A nanobody against a Rhodomicrobium DUF2141 domain-containing protein

The starting design is a 124-residue nanobody (VHH) that sits mostly on loops of its target, a DUF2141 domain-containing protein from Rhodomicrobium, using all three CDRs and part of its framework. All structures and binding outcomes here are computed, not measured.

Target sequence: MSVRILPAAAAAFLGCGLASAAAAADLTIAIDGLRSDKGEVKLCVFSAETSNKAAFPDCVTGRPVKQGSAVIRGGKVVVTYSSLKPGVYAVASIHDENGDGKLGTNLVGIPTEGIGVSNNPTLFGKPDFAKSAFEIAGNTRIAITAKYFF

Starting nanobody: QVQLVESVGGLVQPGDSLRLSCAASGPTFSIILIAWFRQVPGKEREFVSHIFASGSTEYADSVEGRFTISRDSAKRTVYLQMNTLAPEDTAAYYCAAFTPKPDSSNPFDWAASWGQGTLVTVSS

Backbone model:
Amino acid sequence: MSVRILPAAAAAFLGCGLASAAAAADLTIAIDGLRSDKGEVKLCVFSAETSNKAAFPDCVTGRPVKQGSAVIRGGKVVVTYSSLKPGVYAVASIHDENGDGKLGTNLVGIPTEGIGVSNNPTLFGKPDFAKSAFEIAGNTRIAITAKYFF
Amino acid sequence: QVQLVESVGGLVQPGDSLRLSCAASGPTFSIILIAWFRQVPGKEREFVSHIFASGSTEYADSVEGRFTISRDSAKRTVYLQMNTLAPEDTAAYYCAAFTPKPDSSNPFDWAASWGQGTLVTVSS
């Protein structure tokens, strides 16, 4: 018995519960150019929709949608994050050689640890979210090359 | 305060080479990078190349393969070797040193010190 048409009540369910959800996507982040296997890489994934873009690349105030750390093998890291909605994202990472969870600096404030940013933009101070941004439409792989200021 | 002195530029023919230098003085150990920019009158200053304290380099697409940035740490000098020069390379060339801002906890909050600029003219 599948032909019960309720003329008024059926309209209330129209459209919102039957929209095909955009498929959740995997993001694989490959980082190379790490100068040693010492310590670990800390990564943060920022969503243009839900993260604080103005705070990019700060993982504390930037409200990233994914974050974590990864073990370095042969100067390389590969990390996969799942359950990302289609959209625009940026990734920031640091090579935390000393294990303090922060970008290391010398006594005058020059960064001494490695940084990797999606799209590998030219680094003139703070990485620009817009230049770091890439689209996730389905399962996506990005490649980052670590850079060292000191 | 870091101060920068650029070499004299020049007038050259298409296909010629020219080497610019940028000598740094003051607290040079605080320099994160030294960059070259260029400016054609009536246009915005554009990036040419930079070199980090680590020795890593980056280039604008328009000069990659023709220009080489290098440094001599003993002389506190950065060089821009410009090969295969074309009329489109005619500009005022500026070096700039980027240092941490003194009252900022943000390691990416940098200040720039600029040289006075030097003119390079490539005949058309």

Numbering is sequential along each chain and follows no antibody scheme. Target Phe124 is surrounded by binder Leu33, Phe37, Phe47, His50, Phe98 and Trp110. Target Phe149 meets binder Ile32, Phe52, Phe108 and Trp110, and its backbone hydrogen-bonds to that of Ala53 and Ser54 in CDR2. Binder Phe29 and Pro100 cover the target loop from Val108 to Ile110. Each variant is made from, and compared with, the template, meaning the best design so far.

Variant 1. Together, E58L and W110V are predicted to hurt binding. In the template, binder Glu58 forms a salt bridge with target Lys147, and binder Trp110 lies against target Phe124, Gly125 and Phe149. The variant cannot be placed reliably. Losing the charge, the large ring or both could be responsible, and the starting design remains the template.

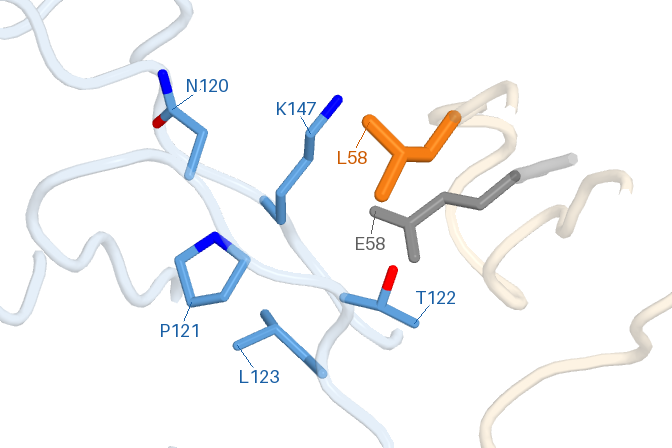
E58L near target Thr122 and Lys147, with the old side chain in gray, the new one in orange and target residues in blue. Each close-up shows one of several predicted models, with close polar atoms joined by dashes; the text follows the consensus of the predictions, so the two can differ.

Variant 2. What S54N does is boost predicted binding, by a large margin. Like serine, binder Asn54 hydrogen-bonds to the backbone of target Tyr148 and Phe149 and touches Phe149 and Phe150, though packing against Tyr148 is lost. Elsewhere, binder Ile32 gains target Pro111, while binder Phe108 loses target Phe149. The longer amide may meet the backbone with better geometry, but the contacts alone do not explain so large a gain. S54N is carried forward.

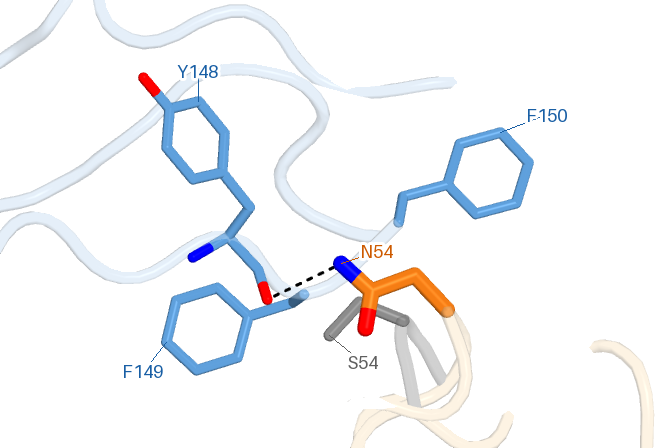
S54N beside target Tyr148, Phe149 and Phe150.

Variant 3. With N54Y, computed binding comes out far weaker than for the template. No dependable bound arrangement emerges. Binder Asn54 lies close against the target backbone, where a bulky phenol ring probably has too little room.

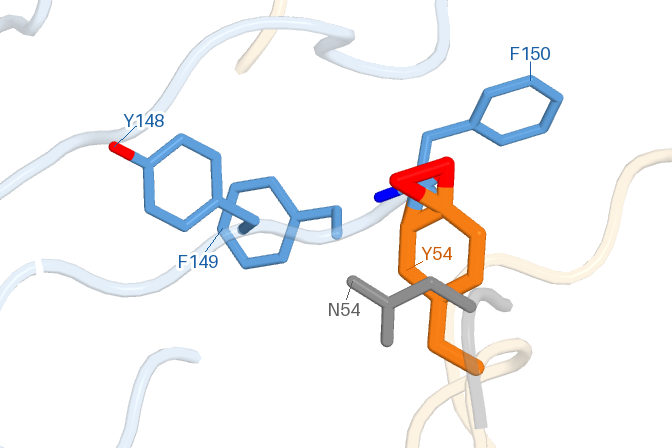
N54Y beside target Tyr148, Phe149 and Phe150.

Variant 4. The prediction for N54V is reduced affinity. Valine keeps the packing against target Phe149 and Phe150 and the backbone bond to Phe149, but its nonpolar side chain cannot hydrogen-bond to target Tyr148. Neighbouring binder Ala53 also loses its backbone bond to target Phe149. This suggests that packing alone does not replace the amide, and Asn54 stays.

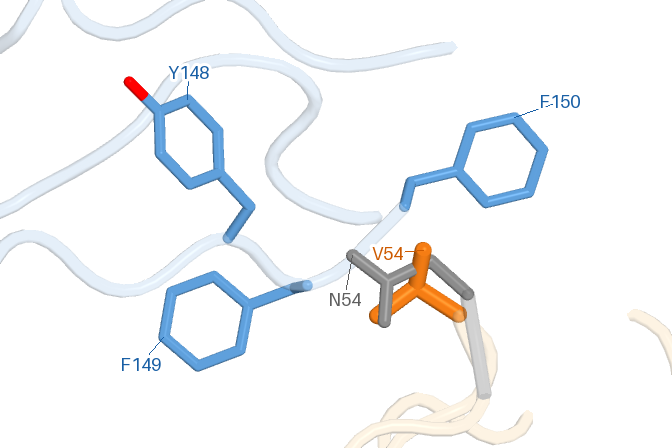
N54V with target Tyr148, Phe149 and Phe150.

Variant 5. With A35M and F98W in place, the nanobody is expected to bind far worse. In the template, binder Phe98 rests against target Phe124 and binder Ala35 just grazes it. The variant has no trustworthy placement. Both mutations add bulk and may crowd the space that receives this target ring, though their effects cannot be separated. Neither is kept.

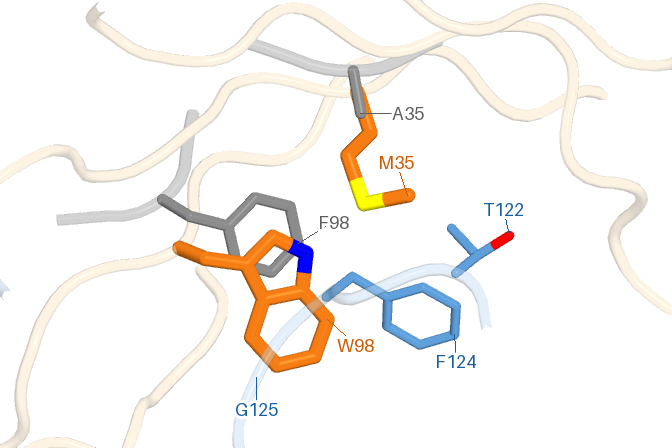
F98W and A35M around target Thr122, Phe124 and Gly125.

Variant 6. The F108N mutation is about neutral for predicted binding. Binder Phe108 contacts target Pro57, Leu103, Ile115 and Gly125 through Pro127, with a backbone hydrogen bond to Lys126. The variant docks differently, its Asn108 hydrogen-bonding to the backbone of target Val108. The tie therefore does not show that the ring is dispensable in the original arrangement. The template keeps Phe108.

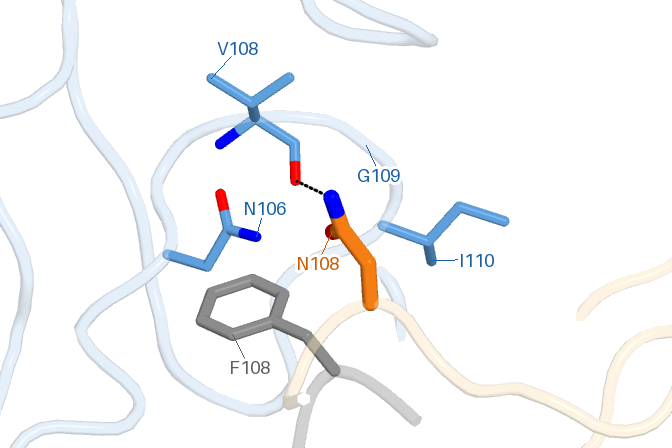
F108N near target Asn106, Val108, Gly109 and Ile110, with the old binder laid onto the new pose.

Variant 7. What W110F does is reduce modelled binding sharply. Binder Trp110 spans target Pro111, Phe124, Gly125 and Phe149, linking the two central target rings. With phenylalanine, the nanobody finds no convincing position. The smaller ring probably cannot bridge the same surface, and Trp110 stays.

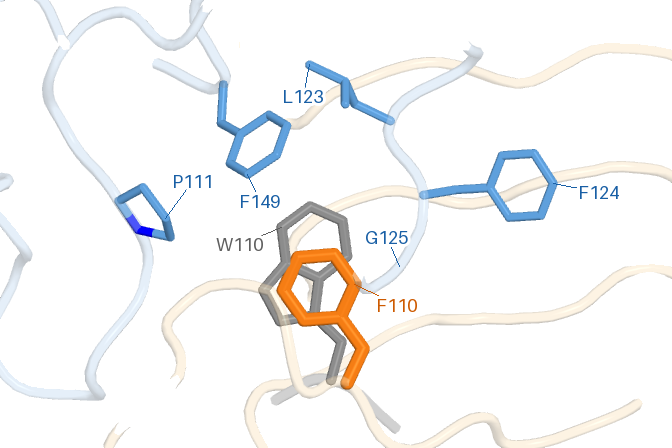
W110F among target Pro111, Phe124, Gly125 and Phe149.

Variant 8. With N106D and A111S, predicted binding comes out stronger than for the template. Neither CDR3 position makes a consistent target contact before or after, so contacts do not explain the gain. An effect on loop shape or overall charge is possible, but neither mutation can be credited alone. Both join S54N in the template.

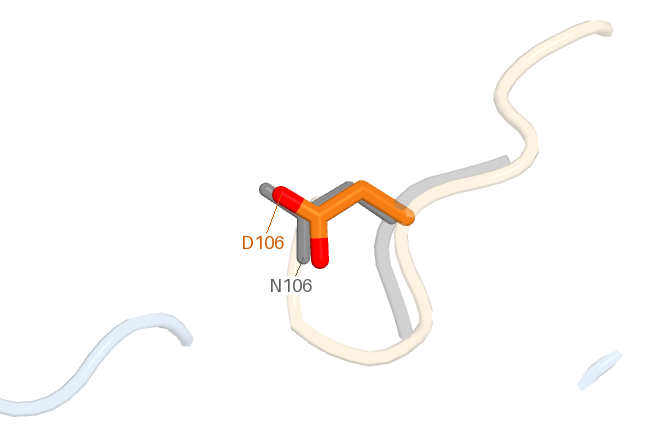
N106D, with no target residue close enough to be drawn.

Variant 9. The prediction for S30I is greatly reduced affinity. Binder Ser30 only brushes target Val108 and Ile110, whereas isoleucine packs against both. However, binder Phe29, Ile32 and Pro100 lose their contacts with target Val108, Pro111 and Ile110, respectively. The added hydrophobic bulk seems to pry its neighbours off this loop, and it is not kept.

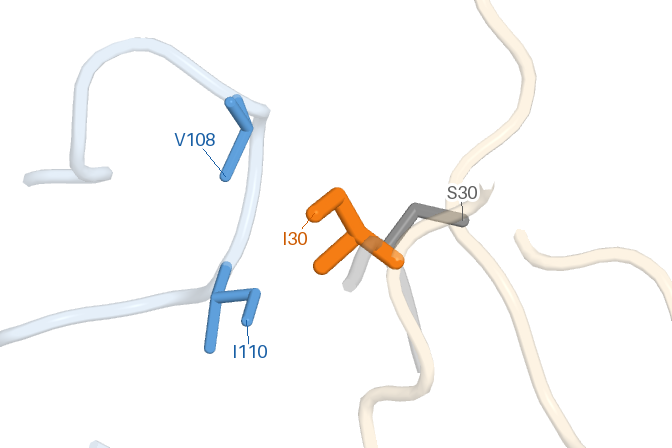
S30I next to target Val108 and Ile110.

Variant 10. With S56F in place, the nanobody is expected to bind about as well as the template. Binder Ser56 is at the very edge of target Tyr148, and phenylalanine makes no lasting contact. The ring apparently finds nothing to bury itself against, and Ser56 stays.

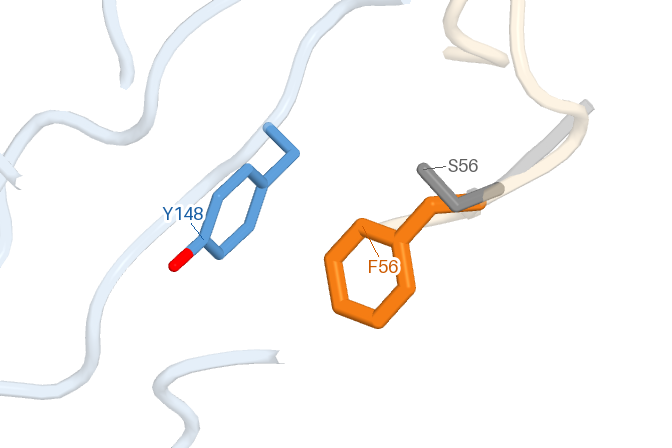
S56F near target Tyr148.

Variant 11. The F52D mutation badly hurts predicted binding. Binder Phe52 lies against target Phe149, and with aspartate the complex is too uncertain to describe. A short, charged side chain probably gives up that packing and is poorly solvated beside the target ring. The template is unchanged.

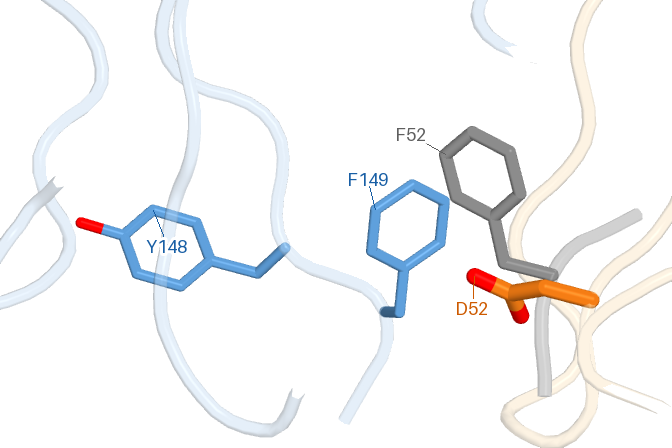
F52D beside target Tyr148 and Phe149.

Variant 12. What S56P and F98I do together is reduce computed binding steeply. No reliable placement results. Proline may distort CDR2 near target Tyr148, and isoleucine removes the aromatic ring that binder Phe98 sets against target Phe124. Either could account for the loss, and neither is kept.

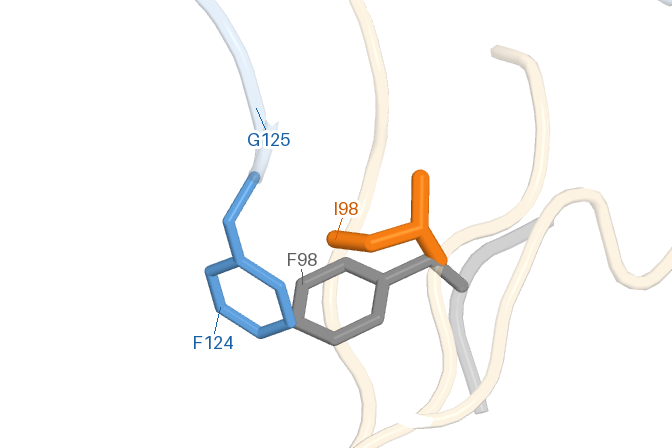
F98I beside target Phe124 and Gly125.

Variant 13. With F29L, predicted binding comes out about equal to the template's. Binder Phe29 rests on target Val108, while the smaller leucine only skims Val108 and Ile110. Binder Pro100 also loses target Ile110, and binder Trp110 loses target Pro111. These particular contacts seem to contribute little, but with no gain Phe29 stays.

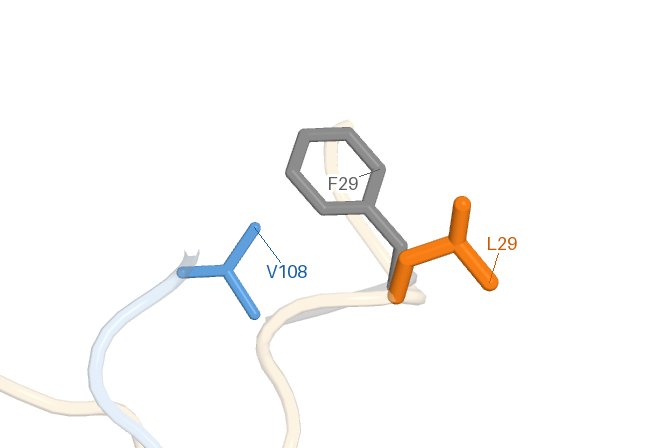
F29L next to target Val108.

Variant 14. N54G is predicted to be strongly affinity-reducing. Glycine retains the backbone bond to target Phe149 but loses the hydrogen bond to target Tyr148 and the packing against Phe149 and Phe150. Binder Trp110 also slips off target Pro111. The backbone bond alone appears insufficient, and glycine may loosen CDR2 as well. Asn54 stays.

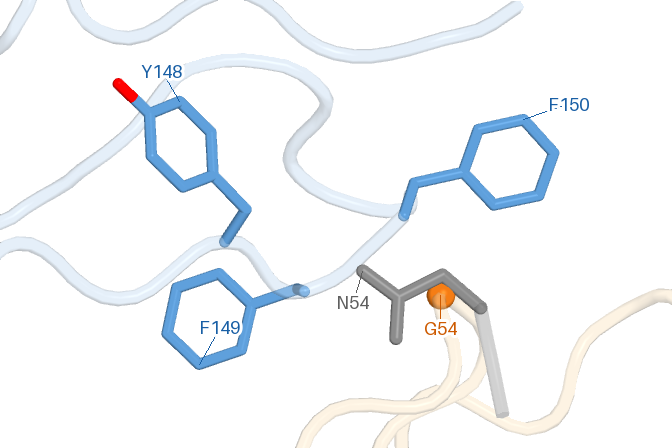
N54G beside target Tyr148, Phe149 and Phe150.

Variant 15. With N54S and W110F in place, the nanobody is expected to bind far worse. Both template residues touch target Phe149, and the variant has no credible docked position. This agrees with variants 2 and 7, which separately favor asparagine over serine and tryptophan over phenylalanine. Neither mutation is kept.

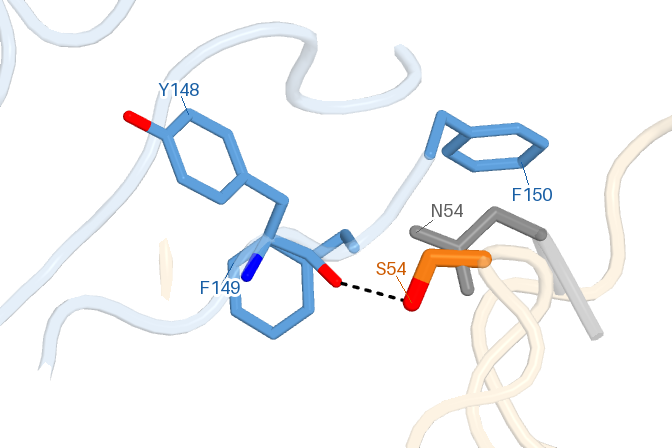
N54S with target Tyr148, Phe149 and Phe150.

Variant 16. The F52R mutation helps predicted binding. Arginine keeps the contact with target Phe149, packs along target Lys147 and adds a hydrogen bond to the backbone of target Tyr148. Binder Leu33 now reaches target Phe149 and binder Glu58 hydrogen-bonds to target Thr122, while binder His50 leaves target Phe124. Unlike aspartate, arginine offers a long stem for packing and a tip that donates hydrogen bonds. These apparently outweigh the like charge of target Lys147, perhaps helped by that lysine's salt bridge with binder Glu58. F52R is carried forward.

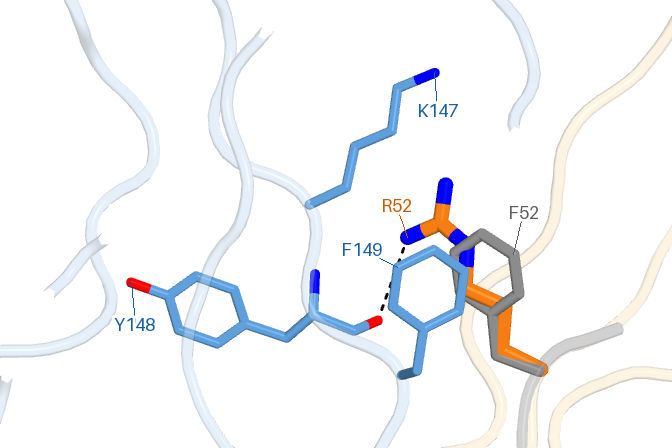
F52R beside target Lys147, Tyr148 and Phe149.

Variant 17. What F29M and W110S do is greatly reduce modelled binding. They remove the binder rings that meet target Val108 and span target Phe124 and Phe149, and the variant cannot be docked with confidence. Earlier single mutations make the loss of tryptophan the likelier cause, though this pair does not isolate it. Neither is kept.

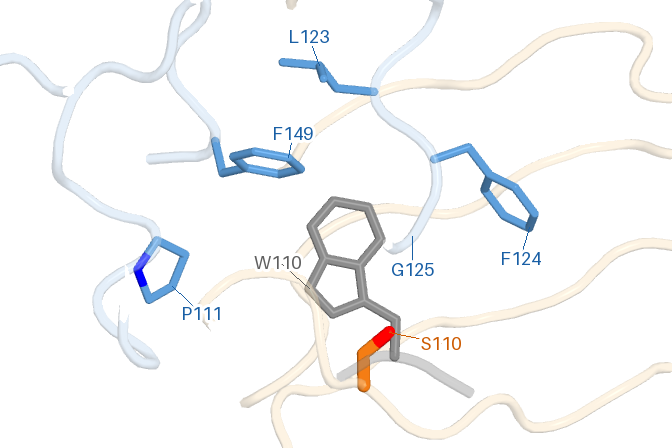
W110S among target Pro111, Phe124, Gly125 and Phe149.

The best design overall is variant 16, carrying F52R, S54N, N106D and A111S. It is predicted to bind far better than the starting design, and its interface is modelled with confidence.

Final nanobody: QVQLVESVGGLVQPGDSLRLSCAASGPTFSIILIAWFRQVPGKEREFVSHIRANGSTEYADSVEGRFTISRDSAKRTVYLQMNTLAPEDTAAYYCAAFTPKPDSSDPFDWSASWGQGTLVTVSS

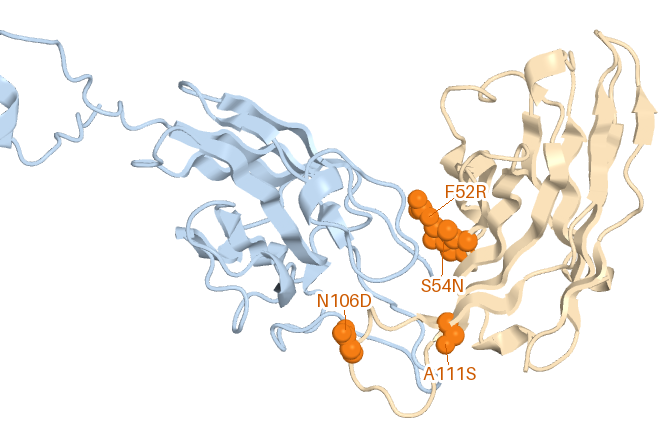
The whole final complex, with the target in pale blue, the binder in pale orange and side chains that differ from the start as orange spheres.

The predictions favor a binder that encloses target Phe124 and Phe149 in hydrophobic side chains while hydrogen-bonding to the target backbone at Tyr148 and Phe149. Binder Trp110 and Leu33 reach both rings, with Phe37, Phe47 and Phe98 around the first and Ile32 against the second. In CDR2, they favor asparagine at 54 and arginine at 52, each combining packing with a hydrogen bond, alongside Glu58 paired with target Lys147. Binder Asp106 and Ser111 are favored as a pair despite lacking steady contacts.

The predictions argue against shrinking binder Trp110, putting aspartate at 52 or isoleucine at 30, or replacing Asn54 with serine, glycine, valine or tyrosine. Mutations at binder Phe98 and Glu58 also fare poorly, though they occur only in pairs. Leucine at 29 and phenylalanine at 56 are tolerated without gain, as is asparagine at 108, which changes how the nanobody sits.